# Side-chain preferences of a minibinder against a bacterial cold-shock domain

A phenylalanine offers its aromatic ring from the strands of the target, a bacterial protein containing a cold-shock domain (CSD). The site it belongs to combines aliphatic and charged strand residues with arginines in the adjoining loops.

Target sequence: MAPQLEGIVQGVVKVYDPRTGIGIIVCDDGRSEVLLRAGSLHGSIFRTLRQGQRIVFDVDDSTGRAFAHTVRIGSDGY

The starting design was a 69-residue minibinder that met this surface with two helices.

Starting sequence: PSPEERAEARRDALGLMEFALHTYRELKAAGGTDPYLISNFESLMGLIAQYAGTFPEEYERFLKELAAQ

Computed backbone of the complex, before any changes:
């Protein structure tokens, strides 16, 4: 049985391009990567992200690709 | 998928390709051995490959541009 991304997920931003909104999050399992895309930060407190930023987010994989949304500060953030 | 959904997917694919080209140039400028840049580039390439069937012309152009670096 392979683990899946379910419910509330936490990870660290590996890379983020503010020009396109494209980014990659490494999840706390150390193996899963979730995509940030244009619109992922909508409704969040973040206008941009930096490498190393710890975030909590929901995953939408209904289209066959896992995208982050509802991005929030991670467990050690403000 | 709706025309809007297809346009969004195309922007995602092109955004990934642009980001990968930028990352590759940074990797070369740093001497080609920075493990962080290598890892980022490999992640981007894996994501881009998933669009090859949907956007084959964009993918082929991207590979040609990458090879020209």
């Amino acid at each position: 049985m392979a683990p899946q991304l379910e419910g509330i997920v936490q990870g660290v931003v590996k890379v983020y391009d503010p020009r396109t909104g494209i980014g990659i999050i490494v999840c706390d399992d150390g193996r899963s990567e979730v995509l940030l895309r244009a619109g992922s930060l909508h409704g969040s407190i973040f206008r941009t992200l930096r490498q190393g930023q710890r975030i909590v987010f929901d995953v939408d994989d209904s289209t066959g690709r896992a995208f982050a949304h509802t991005v929030r500060i991670g467990s050690d953030g403000y | 998928p709706s025309p809007e959904e297809r346009a969004e997917a195309r922007r995602d694919a092109l955004g990934l390709m642009e980001f990968a080209l930028h990352t590759y140039r940074e990797l070369k400028a740093a001497g080609g051995t920075d493990p962080y840049l290598i890892s980022n580039f490999e992640s981007l390439m894996g994501l881009i490959a998933q669009y090859a069937g949907t956007f084959p012309e964009e993918y082929e152009r991207f590979l040609k541009e990458l090879a020209a670096q």

All structures and effects on binding were computed rather than measured. Each candidate carried one substitution and was compared with the incumbent, the best design up to that point.

## Contacts across the target's strands

Computationally, the binder carrying Tyr51→Trp bound comparably to the starting design, which remained the incumbent. On helix 2, Tyr51 had lain against target Arg65 and formed a hydrogen bond with it. Tryptophan kept the packing and extended it to target Phe67 but gave up the hydrogen bond, so gain and loss may have cancelled.

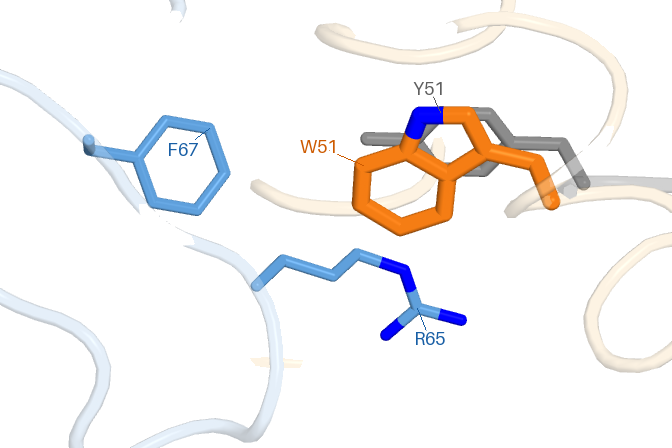
Tyr51→Trp, with the old side chain in gray, the new one in orange, and target Arg65 and Phe67 in blue. Throughout, dashed lines are the polar contacts of just the one model drawn; the text goes by what most predictions agree on, which may be fewer bonds.

Given Phe19→Trp, the binder was predicted to bind the target worse, and the candidate was set aside. Phe19 projected from helix 1 onto target Val15, Tyr16, Asp17 and Ile22. The tryptophan variant could not be placed reliably, so its contacts were unknown, but the double ring was plausibly too large for the space.

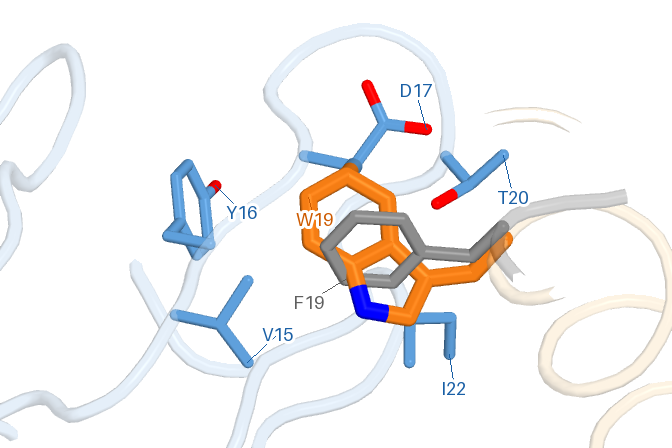
Phe19→Trp beside target Val15, Tyr16, Asp17, Thr20 and Ile22.

With Leu47→Lys, the modelled binder appeared to hold the target less tightly, and leucine was retained. This helix 2 residue had rested on target Ile24, whereas the lysine variant had no well-defined binding mode. A positive charge may have been unwelcome on a helix that already faced target Lys14 and Arg65.

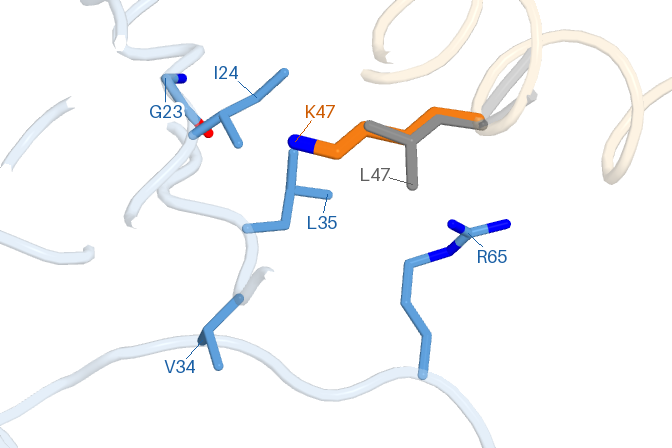
Leu47→Lys laid onto the incumbent's pose, near target Ile24, Val34, Leu35 and Arg65.

The predicted effect of Leu16→Phe on affinity was detrimental, and the incumbent stood. Leu16, on helix 1, had made an aliphatic contact with target Ile22. The arrangement with phenylalanine was uncertain, although a rigid, wider ring might have fitted poorly where leucine could adjust.

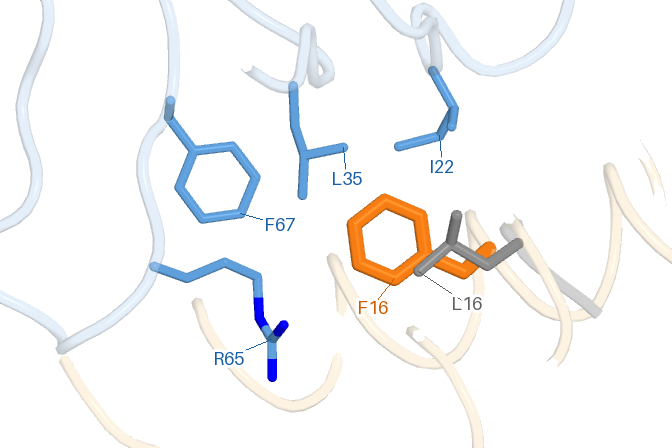
Leu16→Phe with target Ile22, Leu35, Arg65 and Phe67.

Taken on its own, Asn40→Leu was computed to disfavor binding and was not kept. Asn40 had sat on helix 2 against target Val15. Leucine would seem a natural partner for a valine, yet no dependable geometry emerged for the complex, which suggested that shape mattered here as well as hydrophobicity.

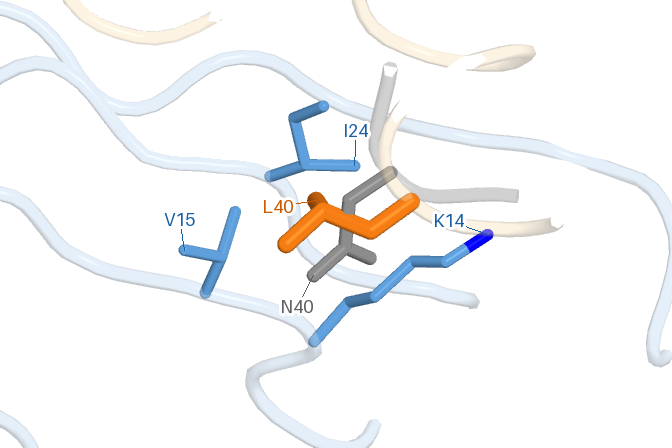
Asn40→Leu near target Lys14, Val15 and Ile24.

## The surface around target Val15

In the calculations, the binder carrying Phe19→Asn bound far less favorably than the incumbent and was discarded. The ring that had spanned target Val15, Tyr16, Asp17 and Ile22 gave way to a short amide, and the binder's position became uncertain. Asparagine probably offered too little nonpolar surface to cover this patch.

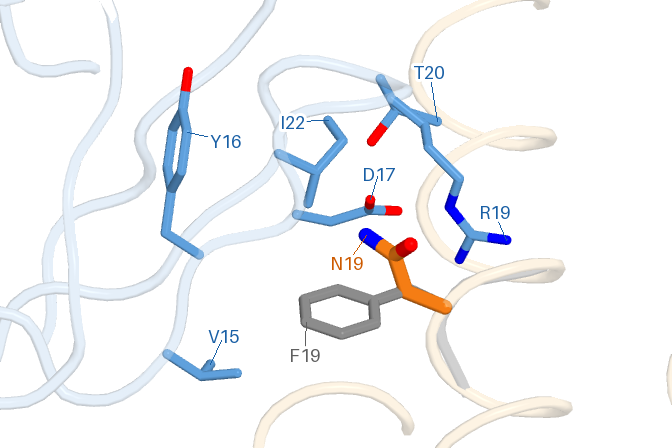
Phe19→Asn laid onto the incumbent's pose, with target residues including Val15, Tyr16, Asp17 and Ile22.

Given Phe19→Lys, the binder was expected to bind far worse, so the incumbent was unchanged. No trustworthy contacts could be assigned in place of the phenylalanine's. Lysine might in principle have paired with target Asp17, but a flexible, charged chain was presumably a poor cover for target Val15 and Ile22.

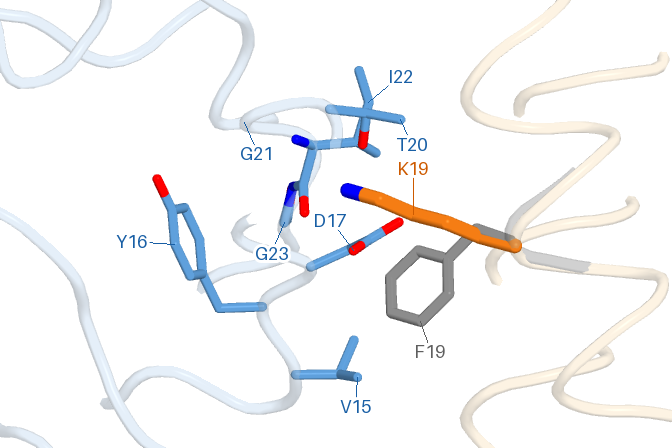
Phe19→Lys superimposed on the incumbent's pose, with target residues including Val15, Asp17, Thr20 and Ile22.

With Phe19→His, predicted binding was far weaker, and phenylalanine again stayed. Histidine preserved a flat ring at the position facing target Val15 and Ile22, but the variant lacked a credible placement. Its ring is smaller and more polar, implying that aromatic character alone was not enough.

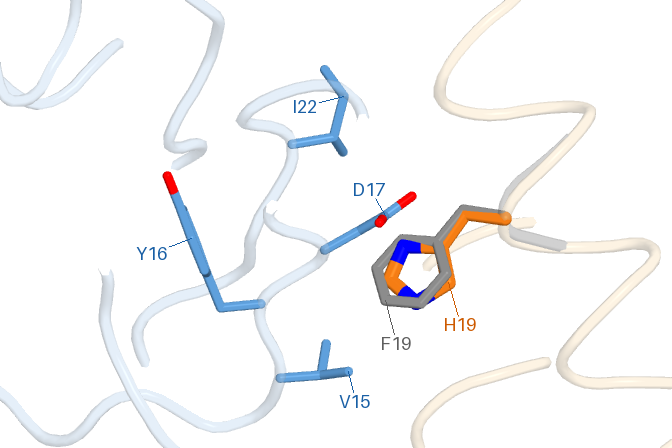
Phe19→His beside target Val15, Tyr16, Asp17 and Ile22.

The computed effect of Asn40→Val on affinity was beneficial, and this candidate became the incumbent. Valine lay against target Val15 as asparagine had, while binder Phe19 lost its contact with target Tyr16 and binder Gln50 its packing against target Arg65. Since leucine had fared worse here, the gain probably reflected a compact, β-branched nonpolar group suiting a confined space.

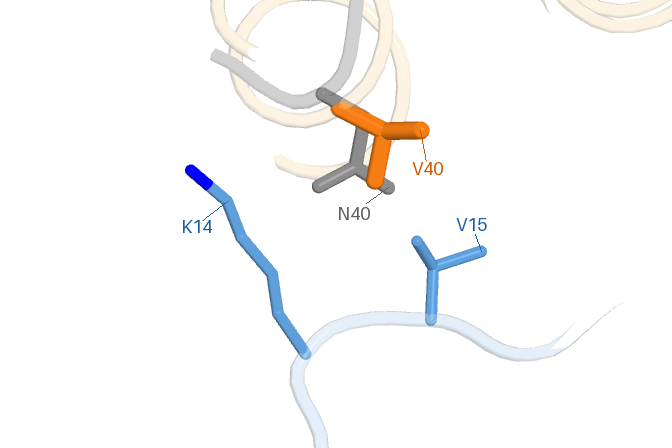
Asn40→Val with target Lys14 and Val15.

## The loop arginines and neighboring strands

By itself, Glu8→Tyr was predicted to disfavor binding and was rejected. Glu8, early in helix 1, had both leaned on target Arg37 and formed a salt bridge with it. Tyrosine made no lasting contact with the target, so the lost charge pair was the likeliest cause.

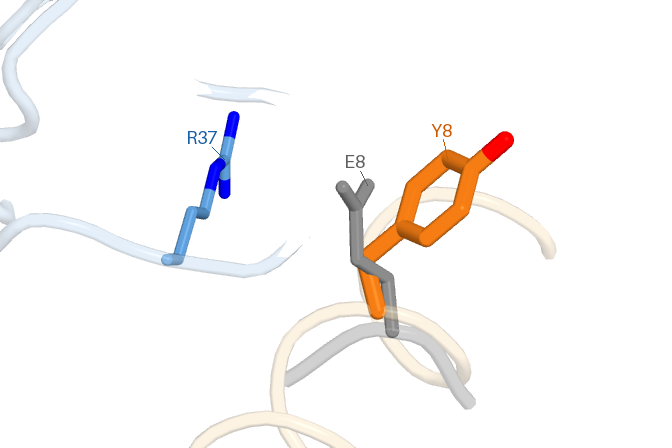
Glu8→Tyr and target Arg37.

Computationally, the binder carrying Leu47→Phe bound far more favorably than the incumbent and replaced it, with Val40 carried along. Leucine had reached only target Ile24, whereas phenylalanine spread across Ile24, Glu33 and Leu35. Further along helix 2, binder Thr54 gained a hydrogen bond to target Arg65. Broader coverage of the strands and the new polar contact may both have contributed.

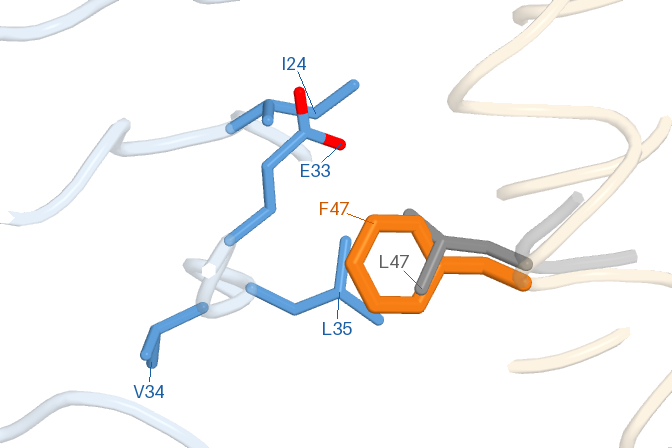
Leu47→Phe among target Ile24, Glu33, Val34 and Leu35.

Given Gln50→Trp, the binder was expected to bind much as before, and glutamine was kept. Gln50, on helix 2, now only grazed target Arg65. Tryptophan lay against that arginine and made a backbone hydrogen bond with it, but binder Asp12 lost its contact with target Phe67, perhaps offsetting the gain.

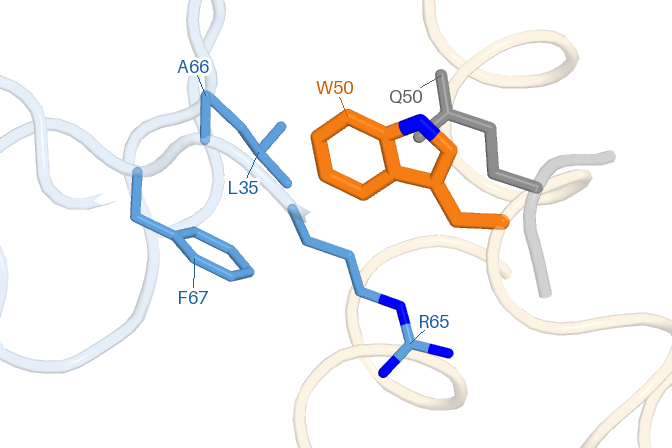
Gln50→Trp near target Leu35, Arg65, Ala66 and Phe67.

With His22→Arg, the modelled binder appeared to bind more tightly, and the substitution joined Val40 and Phe47 in a new incumbent. His22, on helix 1, had been hydrogen-bonded to target Arg19. Arginine instead ran alongside Arg19 and formed a salt bridge with target Asp17. That pairing apparently outweighed the cost of bringing two positive charges close together.

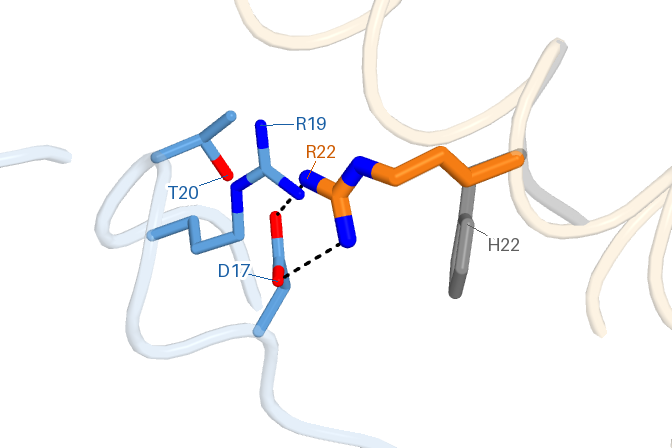
His22→Arg with target Asp17, Arg19 and Thr20.

## Along the binder's second helix

In isolation, Ser43→Tyr was computed to disfavor binding and was not adopted. Serine had formed hydrogen bonds with target Lys14 and Glu33. Tyrosine kept only the bond to Glu33, although it pressed against both residues and target Ile24. Elsewhere, binder Ser39 lost its backbone hydrogen bond with target Lys14, binder Thr54 its bond to target Arg65, and binder Glu8 its packing against target Arg37. Such scattered losses suggested that the bulky ring had shifted the binder.

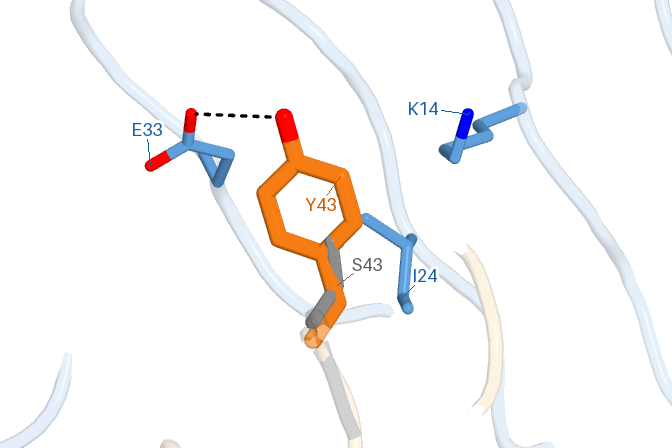
Ser43→Tyr beside target Lys14, Ile24 and Glu33.

In the calculations, the binder carrying Phe47→Asn bound comparably to the incumbent, which kept its phenylalanine. Of the ring's contacts with target Ile24, Glu33 and Leu35, asparagine preserved only the last, and the bond from binder Thr54 to target Arg65 disappeared. The contacts did not explain this tolerance, and it cast doubt on whether they alone accounted for the earlier gain over leucine.

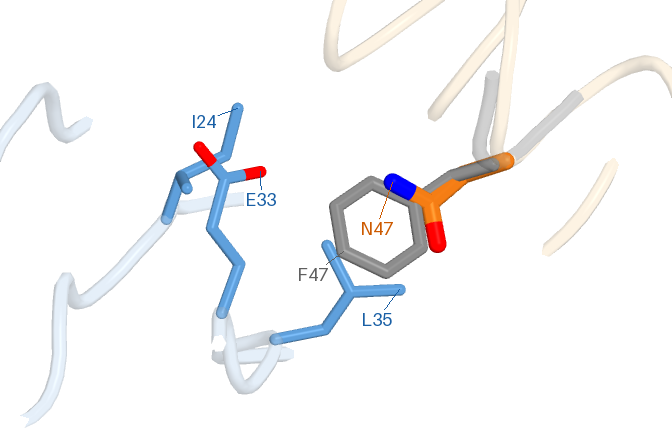
Phe47→Asn with target Ile24, Glu33 and Leu35.

Given Leu44→Arg, the binder was predicted to bind far worse, and the candidate was dropped. Leu44 had rested on target Ile24, while the arginine variant yielded no reliable model of the complex. Burying a long, charged side chain against this nonpolar surface would probably have been costly.

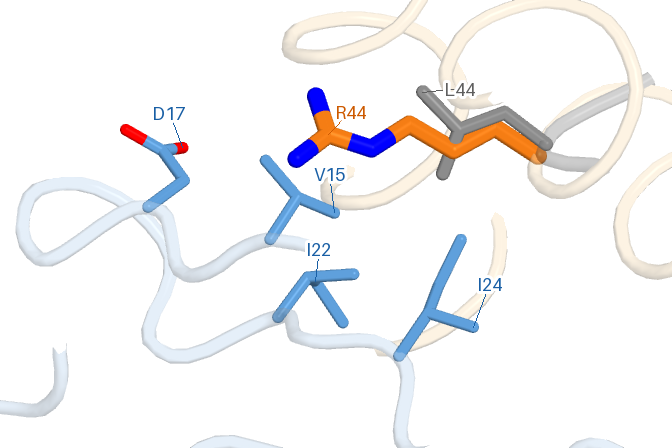
Leu44→Arg laid onto the incumbent's pose, near target Val15, Asp17, Ile22 and Ile24.

No appreciable effect on affinity was expected from Thr54→Asp, and threonine remained. Its hydrogen bond to target Arg65 became a salt bridge with aspartate. Binder Phe47 also reached target Val34 and binder Gln50 gained a backbone hydrogen bond with Arg65, while binder Asp12 parted from target Phe67. A charge pair with a loop residue, probably in competition with water, may have been worth little more than the bond it replaced.

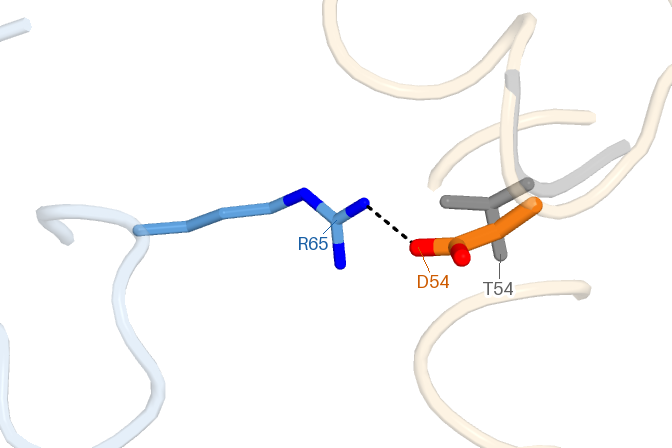
Thr54→Asp and target Arg65.

## The interface as a whole

The best design overall combined Asn40→Val, Leu47→Phe and His22→Arg. It was predicted to bind far better than the starting design, and its interface was modelled with confidence.

Final sequence: PSPEERAEARRDALGLMEFALRTYRELKAAGGTDPYLISVFESLMGFIAQYAGTFPEEYERFLKELAAQ

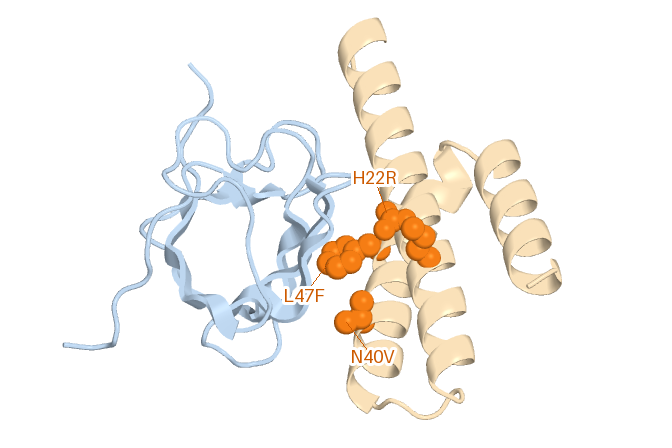
The final complex, with the target in pale blue, the binder in pale orange, and the side chains that differ from the start as orange spheres.

The predictions favored a closely fitted nonpolar core over target Val15, Ile22, Ile24 and Leu35. On the binder, this meant phenylalanine at position 19, where tryptophan was worse and polar or charged residues far worse, together with a compact valine at 40 and leucines at 16 and 44. Position 47 was harder to interpret: phenylalanine far surpassed leucine, yet asparagine matched phenylalanine in a later background.

Around that core, the predictions favored partners for the target's charges: binder Glu8 for target Arg37, binder Arg22 for target Asp17, and the small binder Ser43 for target Lys14 and Glu33. Binder Asp12, Glu18, Tyr36 and Ser39 also made polar contacts but were never varied. New contacts around target Arg65, from binder positions 50, 51 and 54, brought no expected benefit. The changes to avoid, on these predictions, were added bulk at 16, 19 and 43, leucine at 40, positive charge at 19, 44 and 47, and loss of the acidic side chain at 8.